# Lab Notebook: A Nanobody Against a Phage Tail Assembly Protein

The target is a phage tail assembly protein from Halomonas.

Target sequence: MAEILNLDDLNNVLKQFKFQGSVYDICEISLGDFIALTAEQKTMEAKSKAGGITEAELVESYRRNVMRMIPTITADVLDKMTMRQVKTLLDFINAAALEEQLDEDQAKK

Starting nanobody, numbered sequentially along the chain: DVQLVESGGGLVQPGGSLRLSCAASESLSNLSVLAWYRQGPGEQRELVAVITSGGRALYADSVKGRFTISRDNAKNMVYLLMSNLRPEDTAVYYCNRLFLYPWGQGTQVTVSS

Every structure and every binding outcome below was computed, not measured in a laboratory.

## CDR1, CDR2 and CDR3 around Y62, D91 and L102

The first design combined E26→Y + V33→N, both in CDR1. In the starting binder, E26 only grazed the target's R84. V33 made a backbone H-bond to the target's D91 and packed on its A95 and L98. With E26→Y + V33→N, the binder was predicted to rank far below the incumbent, which stayed in place. The model gave no reliable placement for either new side chain, so their contacts could not be read. One possible reason is that asparagine put a polar group against the greasy A95 and L98.

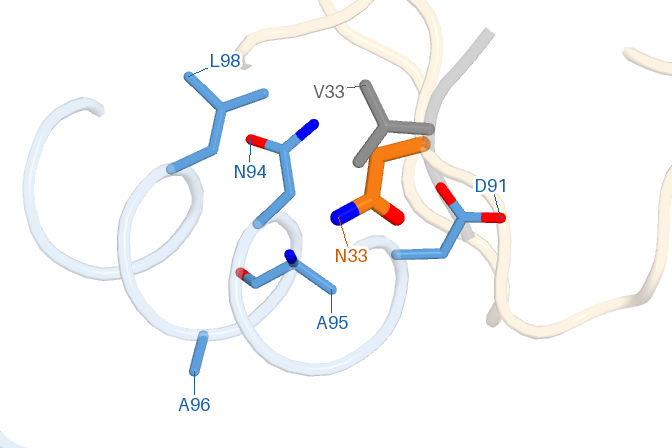
Close-up of V33→N, with the old side chain in gray, the new one in orange and target residues D91, N94, A95, A96 and L98 in blue. Here and below, any dashes link polar atoms that lie close in one sampled model; the text counts only contacts that most of the models share.

The next design paired A57→D in CDR2 with L100→V in CDR3. A57 had made only slight contact with the target's L102, while L100 packed on Y62 and L90. A57→D + L100→V against the incumbent, predicted binding: a large advantage to the incumbent, which was kept. Again the modelled pose was too uncertain to interpret. Valine is smaller than leucine and may have filled the space beside Y62 and L90 less well, though the pair left the two effects entangled.

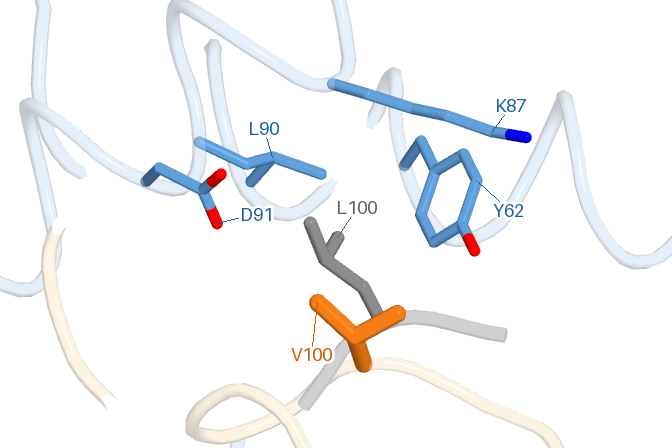
Close-up of L100→V, with target residues Y62, K87, L90 and D91.

Position 100 changed again in L58→I + L100→N. L58, in CDR2, packed on the target's L98 and L102; L100 still sat on Y62 and L90. The predicted binding outlook for L58→I + L100→N was strongly negative, and the incumbent stood. No trustworthy contacts came out of the model. Asparagine is polar, which probably suited the greasy side of L90 poorly, but the share owed to L58→I was unknown.

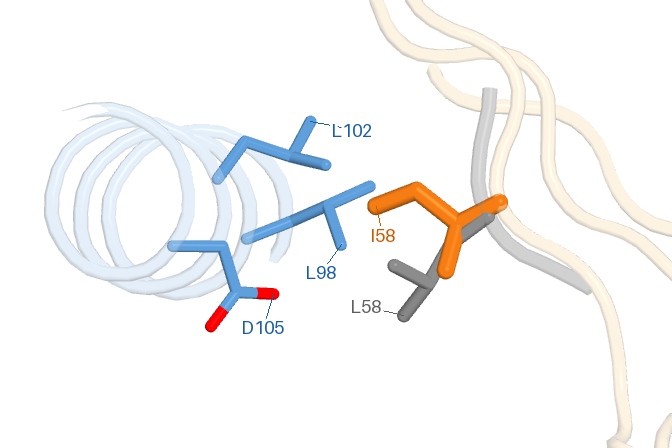
Close-up of L58→I, laid onto the earlier design's pose, with target residues L98, L102 and D105.

The following design carried R56→D + L100→I. R56, in CDR2, packed on the target's L102 and formed a salt bridge with D103, and L100 kept its place on Y62 and L90. With R56→D + L100→I, the binder was expected to rank below the incumbent, so neither substitution was carried forward. The new pose could not be trusted in detail. Aspartate at 56 would have set a negative charge near the negative D103, a plausible cost, though the design did not isolate it.

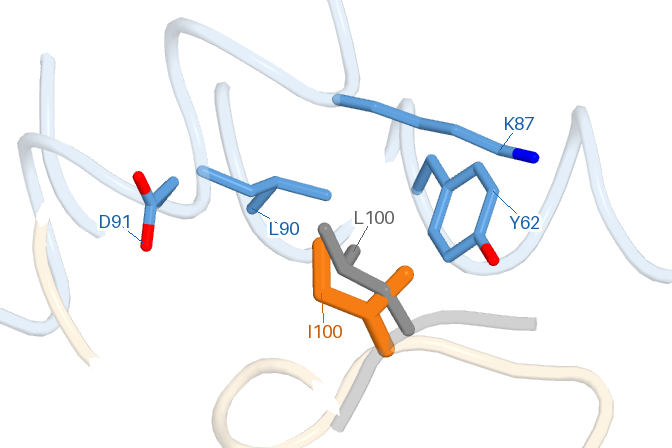
Close-up of L100→I, with target residues Y62, K87, L90 and D91.

## CDR1 at D91 and the tip of CDR3

A single substitution in CDR1 came next, S32→A. S32 made a backbone H-bond to the target's D91 and packed on the same residue. S32→A against the incumbent, predicted binding: roughly a tie, and the incumbent was retained. A32 kept both contacts, and Y101 also came to pack on the target's Y62. The H-bond came from the binder's backbone, which probably explains why losing the serine hydroxyl mattered little.

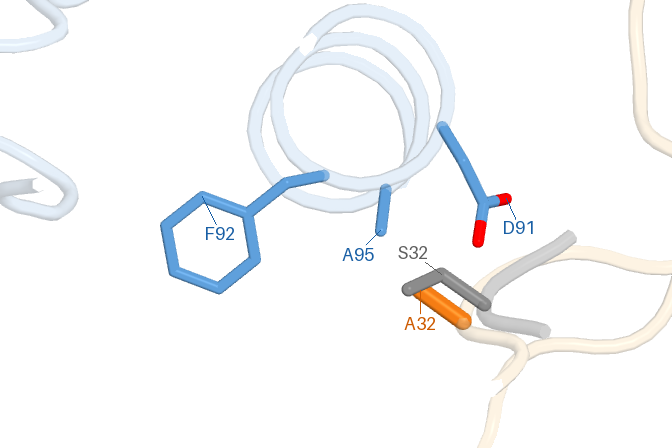
Close-up of S32→A, with target residues D91, F92 and A95.

Two neighbors in CDR3 then changed together, F99→N + L100→F. F99 packed on the target's Q41, and L100 on Y62 and L90. The predicted binding outlook for F99→N + L100→F was plainly positive, and this design became the incumbent. N99 formed H-bonds to Q41 and N94, while F100 packed on Y62, K87, L90 and D91. R97, previously close to the like-charged K87, now formed a salt bridge with D91, and R56 gained an H-bond to Q106. The backbone H-bonds from S32 and V33 to D91 were lost. A broad aromatic ring against Y62 and L90 and a polar group beside Q41 both seem well matched, but the pair did not show which mattered more.

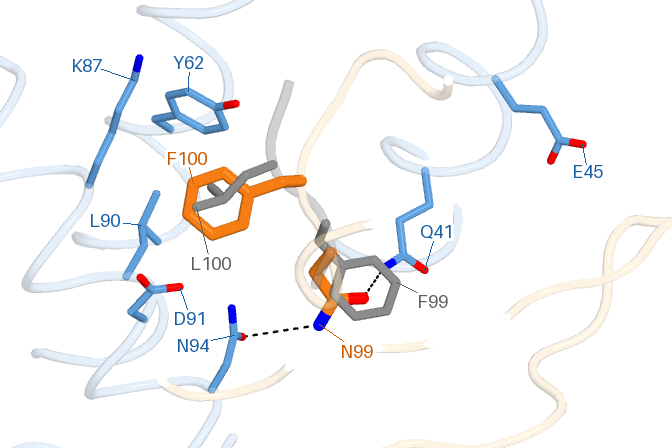
Close-up of F99→N + L100→F, with target residues Q41, E45, Y62, K87, L90, D91 and N94.

The new incumbent was tested with V33→F + R97→K. V33 packed on the target's A95 and L98, and R97, in CDR3, held its salt bridge with D91. With V33→F + R97→K, the binder was predicted to rank far below the incumbent, which remained. The modelled interface was too unsure to give contacts. Phenylalanine is much bulkier than valine and may have crowded the site; lysine kept the positive charge, so charge alone does not explain the drop.

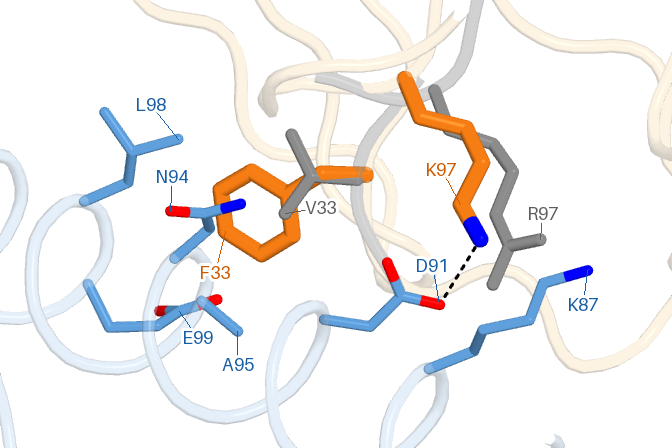
Close-up of V33→F + R97→K, with target residues K87, D91, N94, A95, L98 and E99.

CDR1 was revisited with S32→L. In this incumbent, S32 packed on D91 without the earlier backbone H-bond. S32→L against the incumbent, predicted binding: a plain advantage to the variant, which took over as incumbent. L32 packed on D91, F92 and A95 and restored the backbone H-bond to D91. V33 regained its own, and R45 formed a salt bridge with the target's E45. R56 lost its H-bond to Q106, and F100 no longer packed on D91. The likely reason is leucine's greasy bulk against F92 and A95, which the small alanine had not reached.

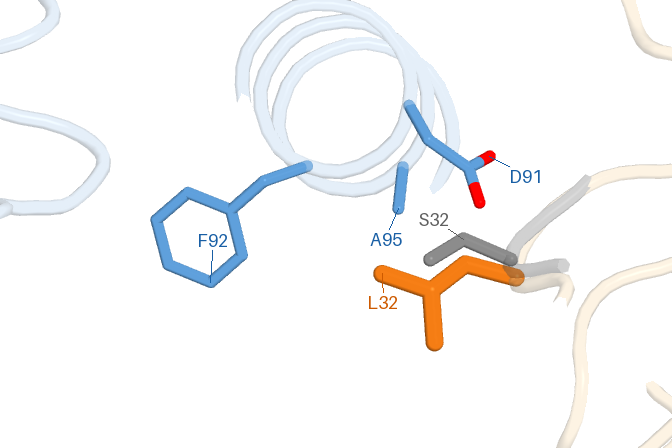
Close-up of S32→L, with target residues D91, F92 and A95.

## CDR2 over L98 and L102, with CDR3 alongside

The next design joined T52→D in CDR2 with L98→I in CDR3. T52 packed on the target's L98. The binder's own L98 made a backbone H-bond to the target's N94 and packed on it. The predicted binding outlook for T52→D + L98→I was positive, and the design became the incumbent. I98 kept both contacts with N94, whereas D52 only skimmed the target's L98 and L102. W103 gained an H-bond to E45, but R56 lost a salt bridge with E99 and an H-bond to the backbone of L102, and R97 lost its salt bridge with D91. These contacts do not explain the gain.

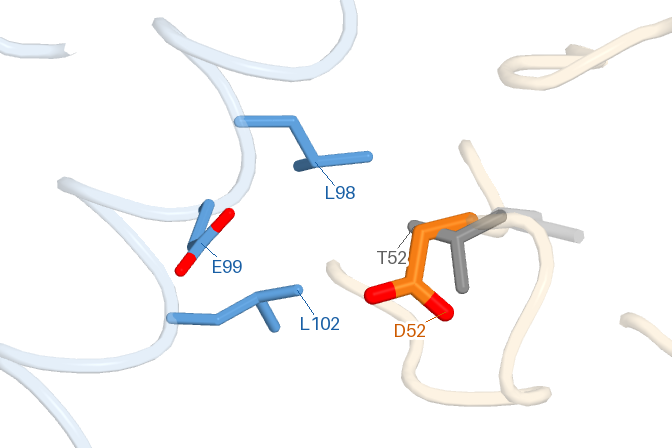
Close-up of T52→D, with target residues L98, E99 and L102.

Two more CDR2 positions changed in V50→S + R56→L. V50 packed on the target's L98; R56 packed on L102 and held its salt bridge with D103. With V50→S + R56→L, the binder was predicted to rank far below the incumbent, and both substitutions were dropped. No dependable pose emerged. Leucine cannot pair with the charge on D103, which may account for part of the loss, while the effect of serine at 50 remained unseparated.

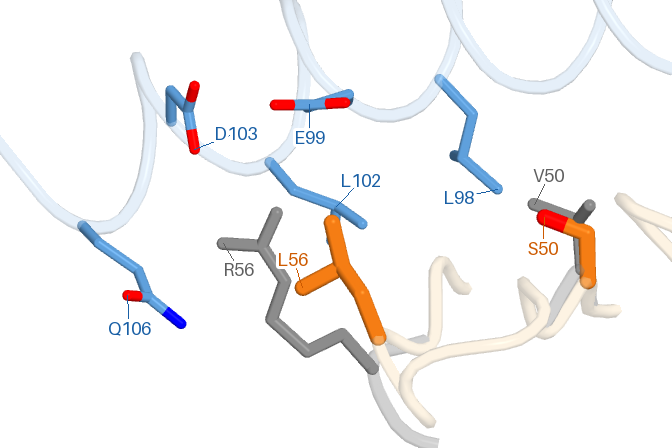
Close-up of V50→S + R56→L, laid onto the earlier design's pose, with target residues L98, E99, L102, D103 and Q106.

Position 100 was then tested alone, with F100→I. F100 packed on the target's Y62, K87 and L90. F100→I against the incumbent, predicted binding: a plain advantage to the incumbent, which stayed. I100 packed only on K87. R97 again sat close to the like-charged K87, and W103 lost its H-bond to E45, despite a new E26 salt bridge with R84 and an R56 H-bond to Q106. Isoleucine lacks the flat aromatic surface that had covered Y62 and L90, a likely cause.

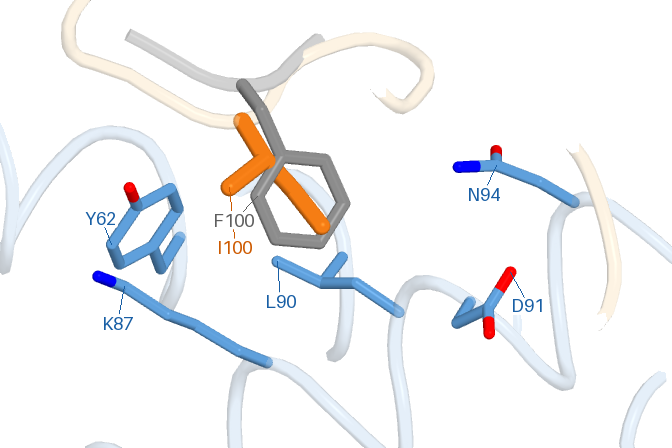
Close-up of F100→I, with target residues Y62, K87, L90, D91 and N94.

L32→F + L58→G followed, spanning CDR1 and CDR2. L32 packed on D91, F92 and A95 and made its backbone H-bond to D91; L58 packed on the target's L98, Q101 and L102. The predicted binding outlook for L32→F + L58→G was negative, so the incumbent was unchanged. F32 kept every contact of L32, and F100 packed on D91 as well, but G58 merely brushed L102. Glycine's missing side chain is the likelier weakness, although the two substitutions were not separated.

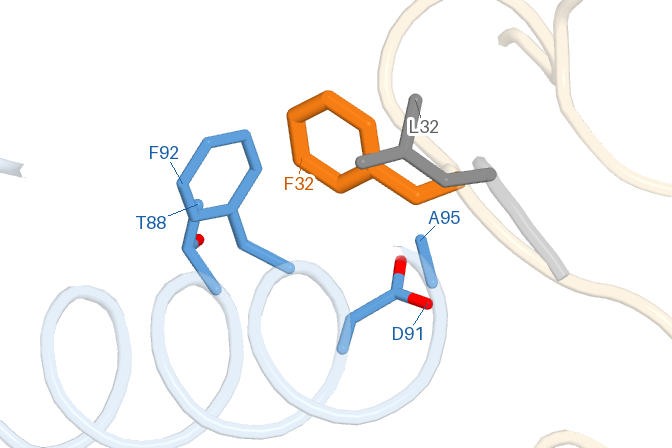
Close-up of L32→F, with target residues T88, D91, F92 and A95.

## CDR1 and CDR2 at D91 and L98, and CDR3 at Y62

The next design carried L31→I + D52→I. L31 touched D91 only lightly, and D52 did little more at the target's L98 and L102. With L31→I + D52→I, the binder was predicted to rank above the incumbent, and it became the new one. I31 still made only light contact, while I52 packed on L98 and E99. R97 recovered its salt bridge with D91. W103 gave up its H-bond to E45 but made a backbone H-bond to S48 and packed there. A greasy side chain at 52 probably suited L98 better than a charged one, though the gain belonged to the pair.

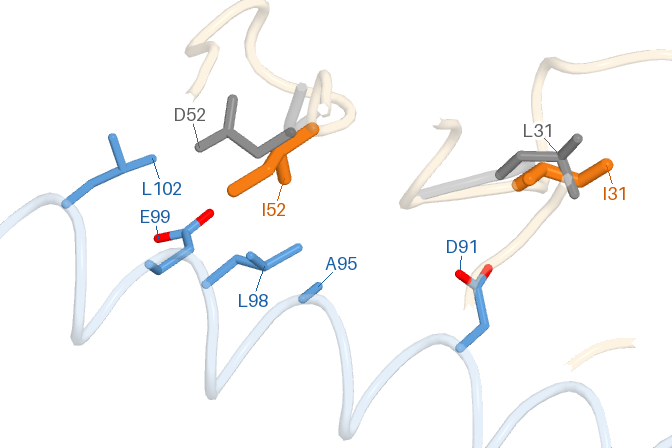
Close-up of L31→I + D52→I, with target residues D91, A95, L98, E99 and L102.

F100→L returned to CDR3 on its own. F100 packed on Y62, K87 and L90. F100→L against the incumbent, predicted binding: a plain advantage to the incumbent, which was kept. L100 packed only on Y62. R97 lost its salt bridge with D91 and lay close to K87, N99 stopped packing on N65, and W103 lost its backbone H-bond to S48; Y101 gained packing on S48. The smaller, non-aromatic side chain probably covered too little of this surface.

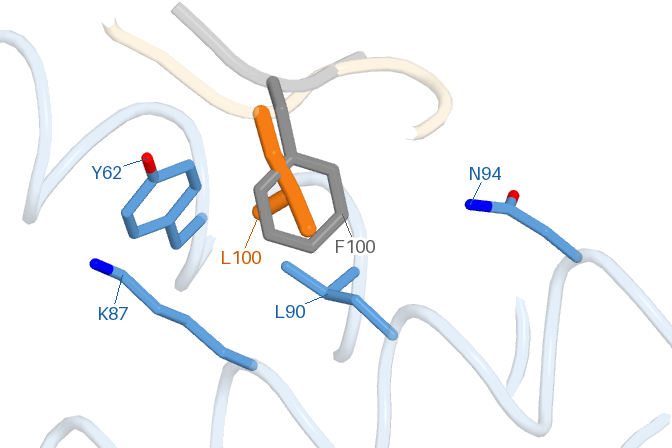
Close-up of F100→L, with target residues Y62, K87, L90 and N94.

V33→I + Y101→W altered CDR1 and CDR3 together. V33 made its backbone H-bond to D91 and packed on N94, A95 and L98. Y101 packed on M44, I53 and L58 and made a backbone H-bond to Y62. The predicted binding outlook for V33→I + Y101→W was strongly negative, and the incumbent held. W101 kept all of Y101's contacts and added E45, but I33 lost the H-bond to D91 and the packing on A95. N99 gained an H-bond to N94 and lost packing on N65, while W103 lost its contacts with S48. Those losses may contribute, but they do not clearly explain so large a drop.

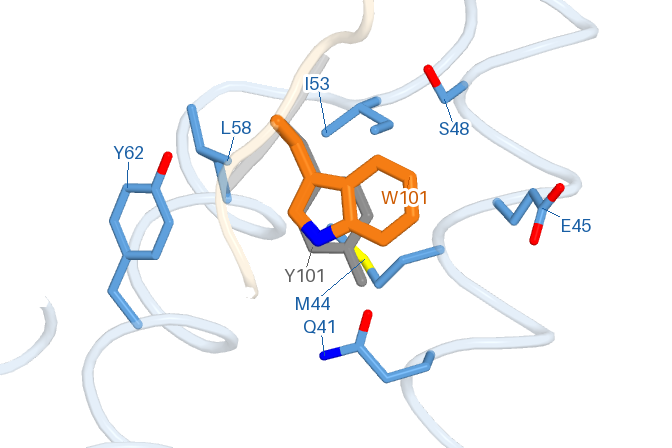
Close-up of Y101→W, with target residues Q41, M44, E45, S48, I53, L58 and Y62.

I31→L + F100→M came next. I31 barely met D91, and F100 covered Y62, K87 and L90. With I31→L + F100→M, the binder was predicted to rank below the incumbent, which was retained. L31 still made only light contact. M100 packed on K87, L90 and D91 but no longer on Y62. R56 gained an H-bond to the backbone of L102 and Y101 packed on S48, while R97 lost its salt bridge with D91, N99 its packing on N65 and W103 its backbone H-bond to S48. Methionine is greasy but not aromatic, which may be why it replaced phenylalanine poorly.

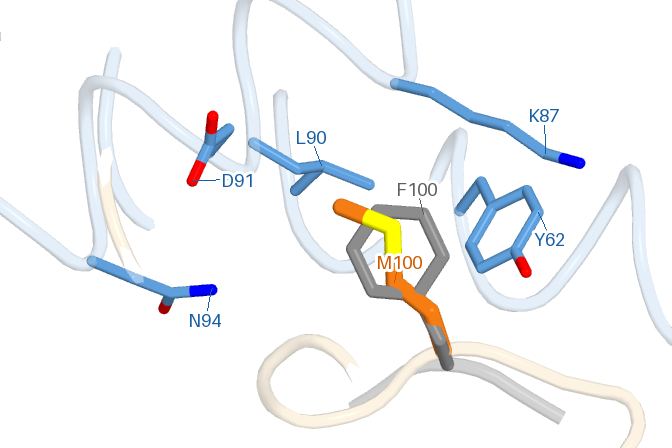
Close-up of F100→M, with target residues Y62, K87, L90, D91 and N94.

I52→L was a single substitution in CDR2, where I52 packed on the target's L98 and E99. I52→L against the incumbent, predicted binding: about even, so the incumbent stayed. L52 kept both contacts and added A95. The two side chains are similarly greasy and equal in size, which fits the near-tie.

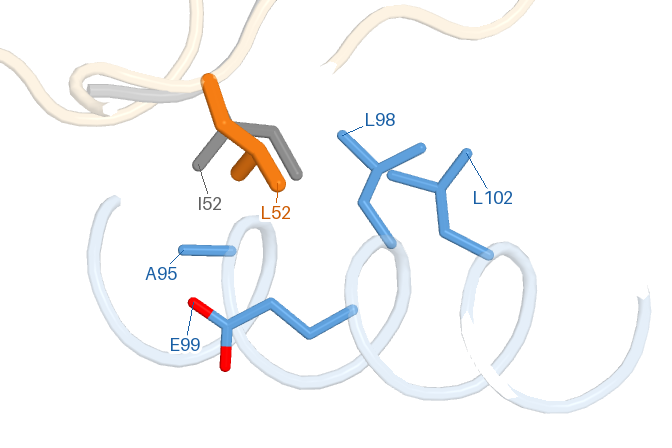
Close-up of I52→L, with target residues A95, L98, E99 and L102.

L32→G + I52→V trimmed both loops at once. L32 packed on D91, F92 and A95 and made a backbone H-bond to D91; I52 sat on L98 and E99. The predicted binding outlook for L32→G + I52→V was negative, and the incumbent was not replaced. G32 kept the backbone H-bond but lost all the packing. V52 packed on L98 and L102, and R56 gained an H-bond to the backbone of L102, while R97 lost its salt bridge with D91. The missing side chain at 32 is a likely cause, but the pair did not prove it.

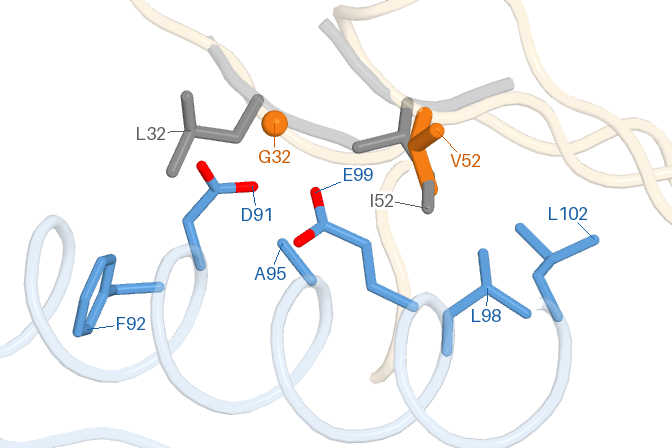
Close-up of L32→G + I52→V, with target residues D91, F92, A95, L98, E99 and L102.

The best design overall was therefore the one that introduced L31→I + D52→I. It was predicted to rank far above the starting binder, from which it differed at positions 31, 32, 52, 98, 99 and 100.

Final binder: DVQLVESGGGLVQPGGSLRLSCAASESLSNILVLAWYRQGPGEQRELVAVIISGGRALYADSVKGRFTISRDNAKNMVYLLMSNLRPEDTAVYYCNRINFYPWGQGTQVTVSS

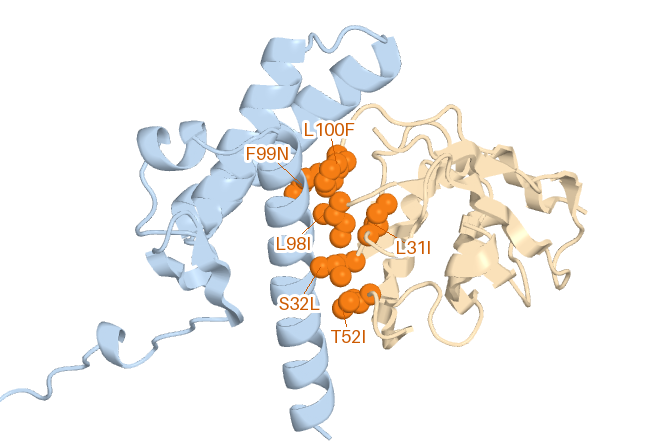
The whole final complex, with the target in pale blue, the binder in pale orange and the side chains that differ from the start as orange spheres.

## What this target wants from a binder

The clearest preference was at position 100, where the predictions favored phenylalanine over Y62, K87 and L90. Isoleucine and leucine each ranked lower when tested alone, and methionine did so in a pair. Position 32 favored a sizeable greasy side chain against F92 and A95: leucine improved on serine by itself, while alanine did not. Phenylalanine there kept the contacts, but was tested only alongside a loss at 58.

At position 52, isoleucine and leucine looked interchangeable over the target's L98. Aspartate had also arrived in an improved design, so a greasy residue is a preference here, not a strict need.

Other lessons are less certain because substitutions came together. Keeping R56 near D103 is sensible, since both designs that removed its positive charge fell. Keeping V33, L58 and Y101 is also the cautious choice, as every design that changed them ranked lower. R97 appeared to suit D91, but lysine was never tested alone. Asparagine at 99 and isoleucine at 98 came in with improved designs, without separate proof of their value.

The predictions advise against shrinking or adding polarity to the greasy contacts at 100, and against placing a negative charge at 56, beside D103.